Designing a minibinder for malonate decarboxylase acyl carrier protein

How can a small helical protein grip a surface crowded with both positive and negative charges? This mostly helical site on malonate decarboxylase acyl carrier protein mixes arginines and glutamates with a few nonpolar residues, and a binder must compensate for the water it displaces from them.

Target sequence: METLSFEFPAGQPPKGRALVGCVGSGDLEVLLEPGTPGTLTIQVQTSVNGAEQRWQHLFERIFQEQTPPALNIDIHDFGATPGVVRLRLEQGFEEIGHD

Starting binder sequence: SSPRERRALRILRVFARTVRKYFETGNEAVMSRQDVIDVYDAARADIRRLGYKSDREFESLLREVFRELGLDIERLFRVLQ

All structures and binding outcomes here are a model's in silico predictions, not measurements. Each trial edits the template, the best binder so far, which is initially the starting design.

1. Problem: Binder Arg49, in helix 2, rests against target Cys22, near the like charge of target Arg88. What follows from asparagine in place of Arg49? Solution: The ranking holds about level, and the template stays. Asn49 has no lasting target contact, while binder Val39 gains one with target Val84. Relief from repulsion may offset the lost packing.

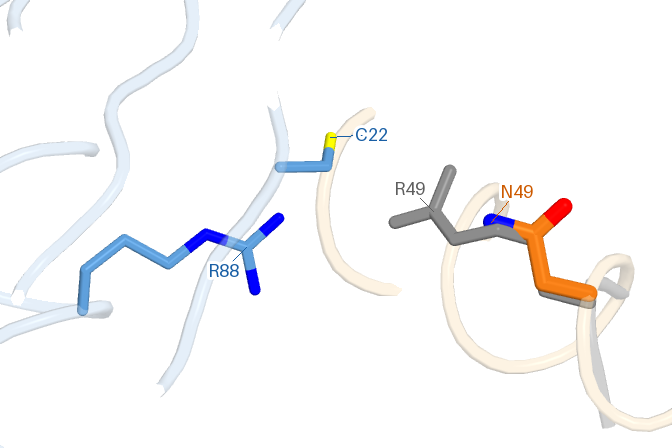
Asparagine (orange) in place of binder Arg49 (gray), with target Cys22 and Arg88 in blue. Each close-up shows one of several predicted models, with close polar atoms joined by dashes; only those that persist from model to model count as bonds in the text.

2. Problem: Val30, in a binder loop, lies against target Arg61. How does glutamine in place of Val30 fare? Solution: It comes out ahead in the prediction and joins the template. Gln30 only brushes target Glu65 and Arg86, but a polar amide plausibly suits these charged surroundings better than valine does.

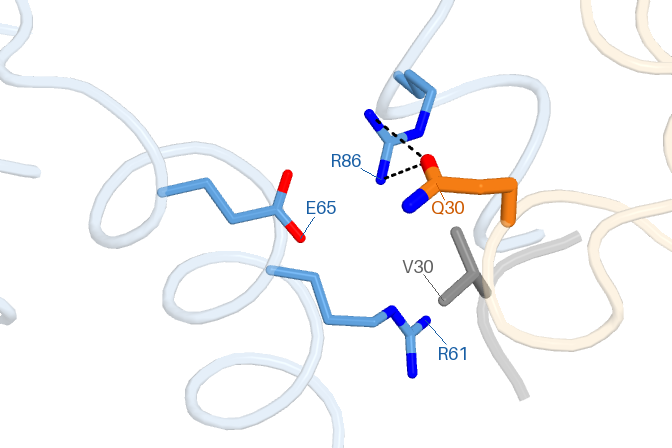
Glutamine in place of Val30, with target Arg61, Glu65 and Arg86.

3. Problem: Binder Asp46, in helix 2, forms a salt bridge with target Arg88 and a hydrogen bond with target Gln91. What does tryptophan in place of Asp46 do? Solution: It ranks far worse and is dropped. Trp46 leans on target Leu87 and Arg88, and the binder shifts. Its Lys21, Gln30 and Asp35 gain polar contacts, while its Arg7 and Arg10 lose contacts. Ring packing probably cannot replace aspartate's polar bonds.

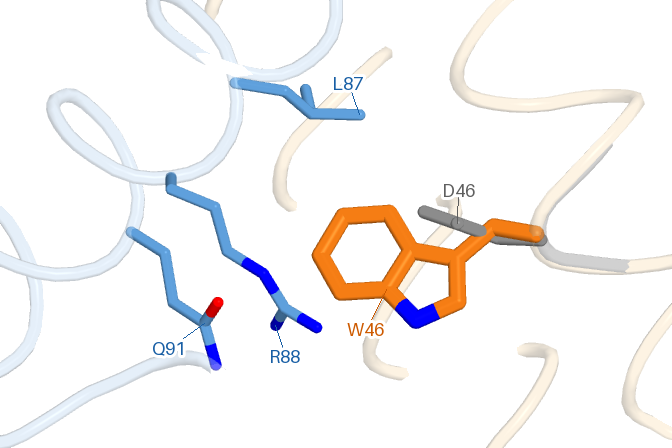
Tryptophan in place of Asp46, with the old binder laid onto the new pose, and target Leu87, Arg88 and Gln91.

4. Problem: Binder Thr18, in helix 1, grazes target Leu87. What happens with leucine in place of Thr18? Solution: The variant outperforms the template in silico and replaces it. Leu18 nestles against target Arg86 and Leu87. Its longer, nonpolar side chain likely buries more of that leucine and of the arginine's hydrocarbon stem.

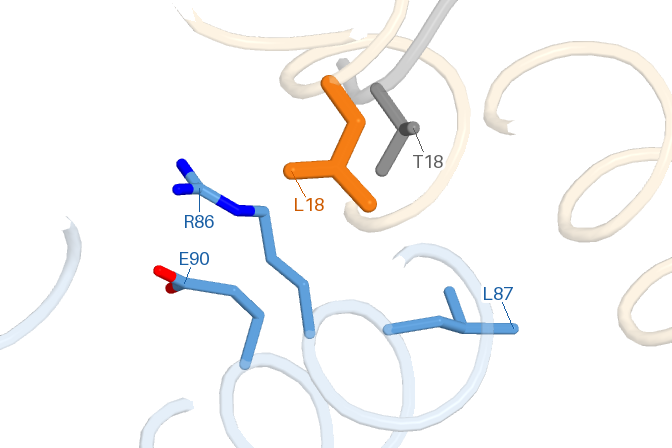
Leucine in place of Thr18, with target Arg86, Leu87 and Glu90.

5. Problem: Binder Glu59, in helix 3, has no consistent contact with the target. How does phenylalanine in place of Glu59 rank? Solution: About the same, so it is not kept. Phe59 finds no partner either, which probably explains the tie, although binder Gln30 gains a hydrogen bond to target Arg86.

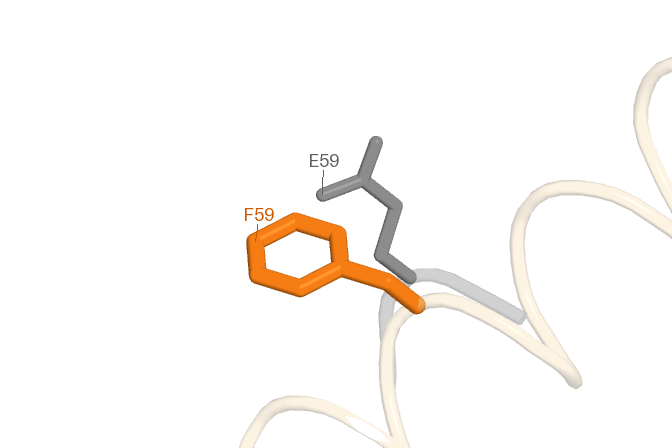
Phenylalanine in place of Glu59, with no target residue near enough to draw.

6. Problem: In the template carrying Leu18, binder Asp46 still pairs with target Arg88 and Gln91. What does tryptophan in place of Asp46 do here? Solution: It falls far behind in the prediction, and aspartate stays. Trp46 again meets target Leu87 and Arg88, while binder Arg10 loses its packing against target His98. The repeated loss suggests that aspartate's polar bonds matter in both templates.

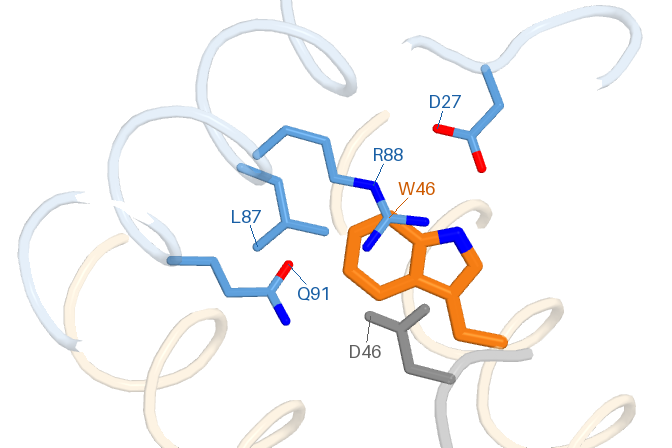
Tryptophan in place of Asp46, with target Asp27, Leu87, Arg88 and Gln91.

7. Problem: Binder Val14, in helix 1, sits against target Glu90, Gln91 and Glu94. What comes of glycine in place of Val14? Solution: The edit is expected to hurt greatly and is discarded. Gly14 hardly reaches those residues. Binder Arg13, Phe15 and Gln30 gain contacts, but binder Asp38 loses its hydrogen bond to target Thr81. Glycine probably leaves a gap and may loosen the helix.

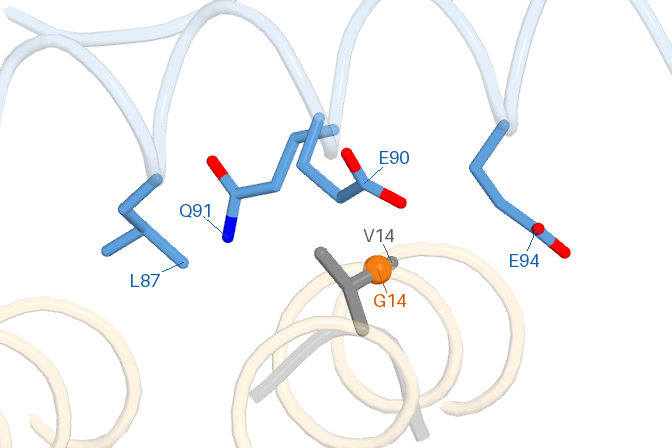
Glycine in place of Val14, with target Leu87, Glu90, Gln91 and Glu94.

8. Problem: Binder Lys21, in helix 1, holds its positive charge near target Arg86. How does glutamine in place of Lys21 compare? Solution: The prediction scarcely moves, and lysine stays. Gln21 hydrogen-bonds to Arg86. Trading repulsion for a bond looks favorable, so the contacts do not explain the tie.

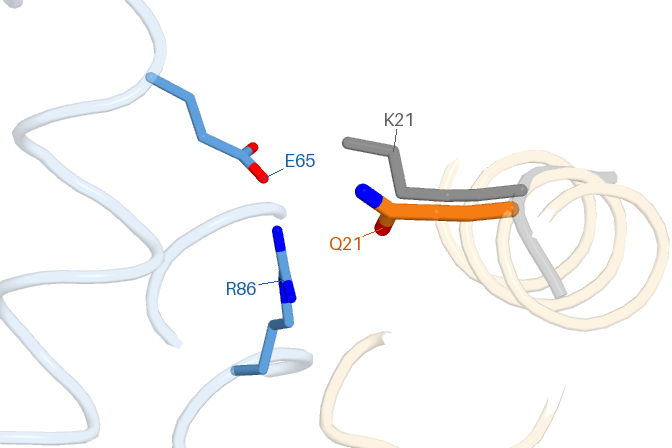
Glutamine in place of Lys21, with target Glu65 and Arg86.

9. Problem: Binder Arg17, in helix 1, makes a salt bridge with target Glu94. What follows from glutamine in place of Arg17? Solution: It ranks about level, leaving the template unchanged. Gln17 keeps no regular target contact. The bridge may be worth little because water competes for both charges.

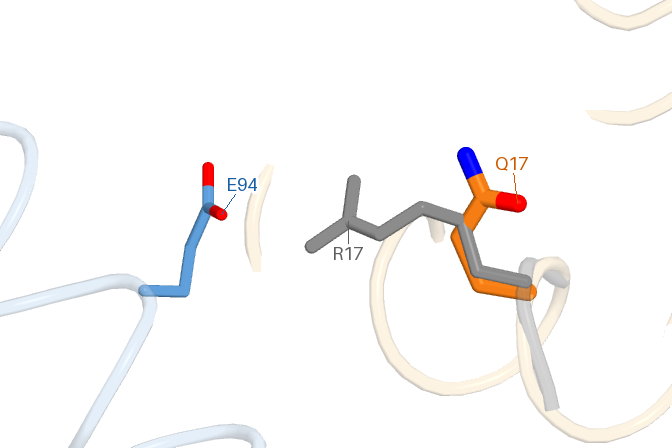
Glutamine in place of Arg17, with target Glu94.

10. Problem: Gln30, in the binder loop, now skims target Arg61, Glu65 and Arg86. What happens with histidine in place of Gln30? Solution: The two perform similarly in silico, and glutamine remains. His30 lies against Arg61, as valine did. Since histidine matches glutamine and valine trailed it, polarity may matter more than that contact.

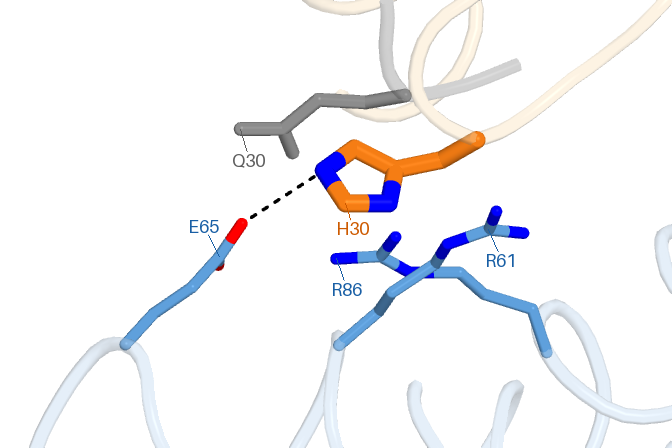
Histidine in place of Gln30, with target Arg61, Glu65 and Arg86.

11. Problem: Binder Arg49 still touches target Cys22 and lies near target Arg88. How does alanine in place of Arg49 fare? Solution: It ranks worse and is set aside. Ala49 makes no stable target contact. Neither did asparagine, which tied with an earlier template, so contacts alone do not account for this loss.

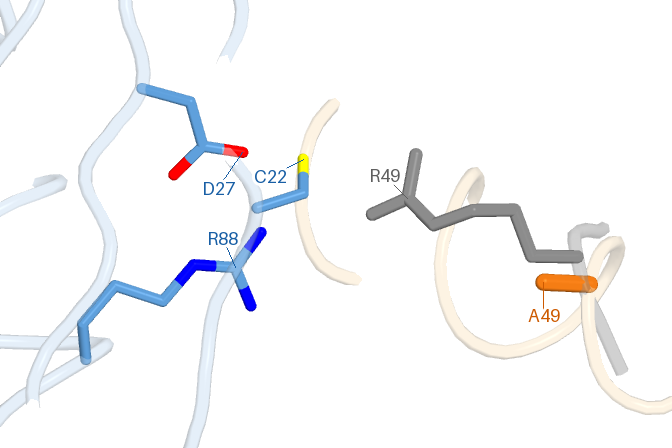
Alanine in place of Arg49, with target Cys22, Asp27 and Arg88.

12. Problem: Binder Leu18 presses on target Arg86 and Leu87. What does alanine in place of Leu18 do? Solution: By the model, this variant is far less likely to bind, so leucine stays. Ala18 loses both contacts. Together with the threonine comparison, this suggests that the position needs nonpolar reach.

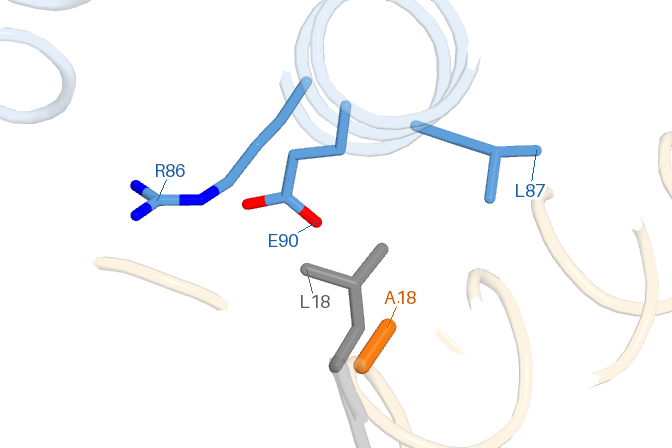
Alanine in place of Leu18, with target Arg86, Leu87 and Glu90.

13. Problem: Binder Asp55, in helix 3, has no regular partner on the target. How does glutamate in place of Asp55 compare? Solution: The prediction is essentially unchanged, and the template stands. Glu55 also lacks a partner, and lengthening an acid outside the interface presumably matters little.

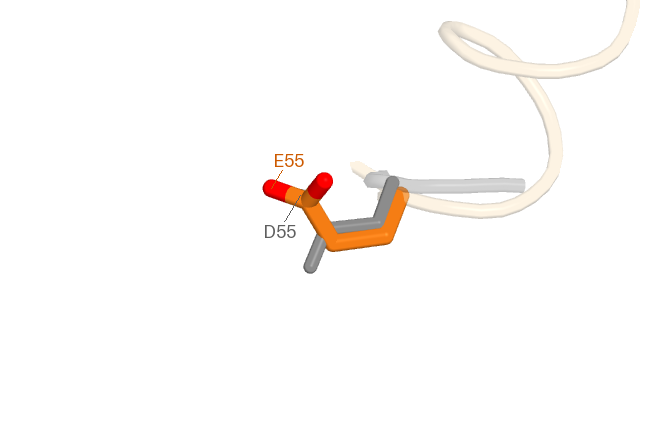
Glutamate in place of Asp55, with no target residue near enough to draw.

14. Problem: Binder Val14 meets target Glu90, Gln91 and Glu94. What comes of arginine in place of Val14? Solution: It underperforms badly in silico and is dropped. The model cannot place this binder with confidence, so new contacts are uncertain. Despite the nearby acids, arginine may be too long for the space.

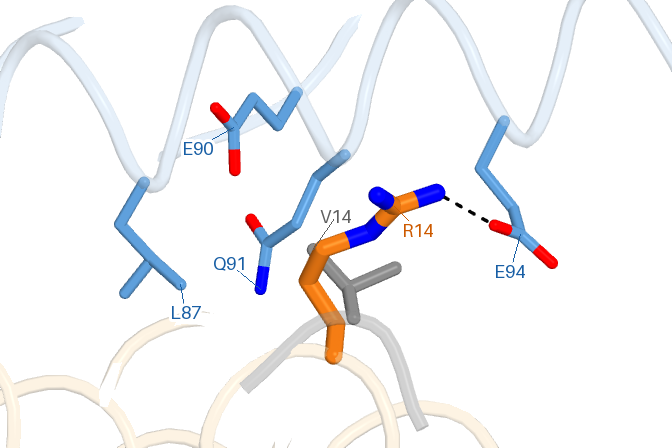
Arginine in place of Val14, with target Leu87, Glu90, Gln91 and Glu94.

15. Problem: With binder Val14 still against target Glu90, Gln91 and Glu94, how does tyrosine in place of Val14 rank? Solution: Far worse, and valine remains. Again no reliable binding arrangement emerges. Taken with glycine and arginine, the result suggests a snug space suited to a compact side chain.

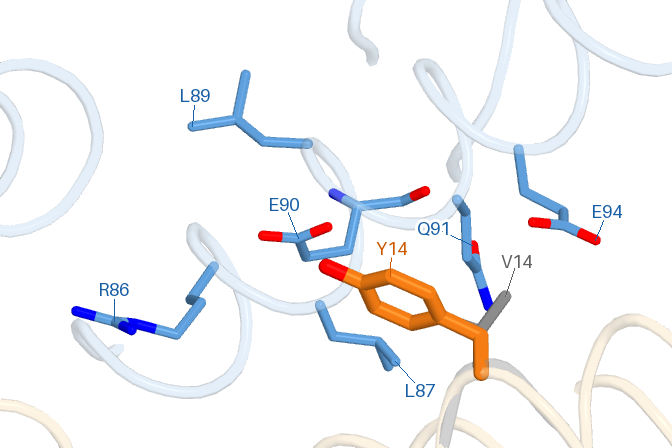
Tyrosine in place of Val14, laid onto the earlier design's pose, with target residues including Glu90, Gln91 and Glu94.

16. Problem: Binder Ala42, in helix 2, lightly contacts target Leu87 and Arg88. What follows from tryptophan in place of Ala42? Solution: It comes out far behind in the prediction and is not kept. Trp42 reaches target Gly26, Asp27 and Val84. Binder Lys21 gains a salt bridge with target Glu65, while binder Arg49 leaves target Cys22. The ring may crowd the interface or shield Asp27 from water.

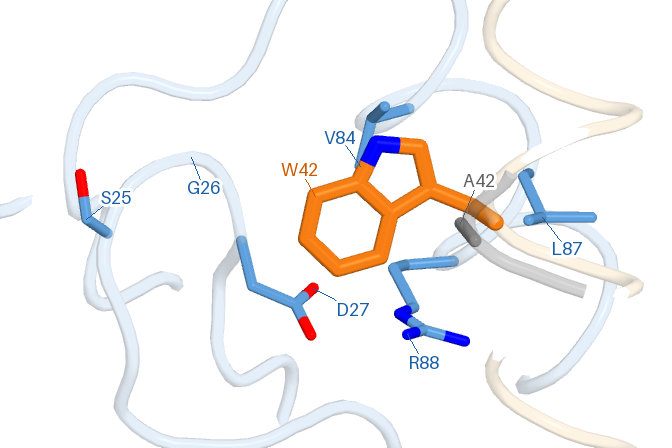
Tryptophan in place of Ala42, with target Ser25, Gly26, Asp27, Val84, Leu87 and Arg88.

17. Problem: Binder Val39, in helix 2, rests on target Gly83 and Leu87. What happens with methionine in place of Val39? Solution: It ranks far better and enters the template. Met39 lies against target Gly83 and Arg86. Binder Leu18 adds packing with target Glu90, binder Lys21 a salt bridge with target Glu65, and binder Gln30 a backbone hydrogen bond with target Arg61. Binder Arg49 loses target Cys22. Flexible methionine may fit this surface more closely and let other residues settle in.

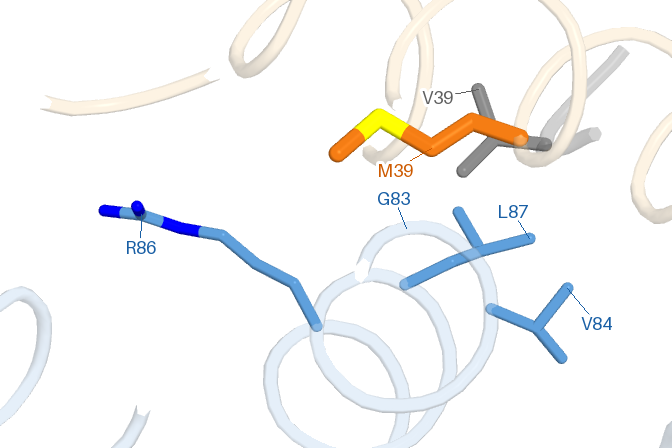
Methionine in place of Val39, with target Gly83, Val84, Arg86 and Leu87.

The best design overall carries Leu18, Gln30 and Met39. It ranks far better than the start, and its interface is predicted with confidence.

Final binder sequence: SSPRERRALRILRVFARLVRKYFETGNEAQMSRQDVIDMYDAARADIRRLGYKSDREFESLLREVFRELGLDIERLFRVLQ

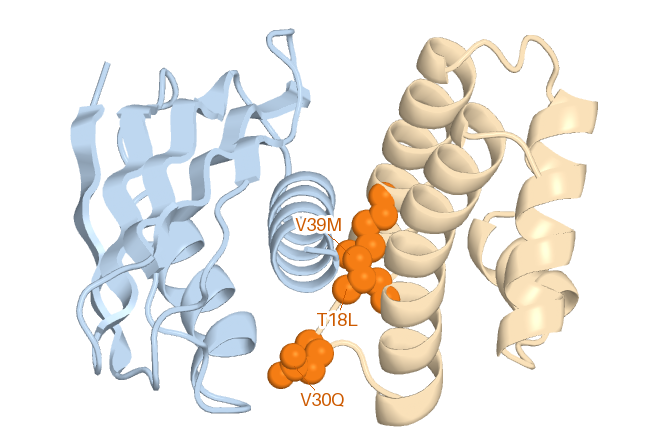
The final complex, with the target pale blue, the binder pale orange and side chains that differ from the start as orange spheres.

The predictions favor nonpolar packing along the target helix from Gly83 to Glu94, supplied by compact valine at binder position 14, longer leucine at 18 and flexible methionine at 39. They also favor a polar residue at binder position 30 and aspartate at 46, facing target Arg88 and Gln91. Binder Arg10, Asp35 and Asp38 make modelled polar bonds to target Glu95, Gly83 and Thr81 respectively, though no trial edits them.

Binder positions 17, 21, 55 and 59 tolerate the edits tried, and 49 tolerates asparagine but fares worse with alanine. Above all, the predictions argue against removing or greatly enlarging the side chain at 14, trimming 18 to alanine, and placing tryptophan at 42 or 46.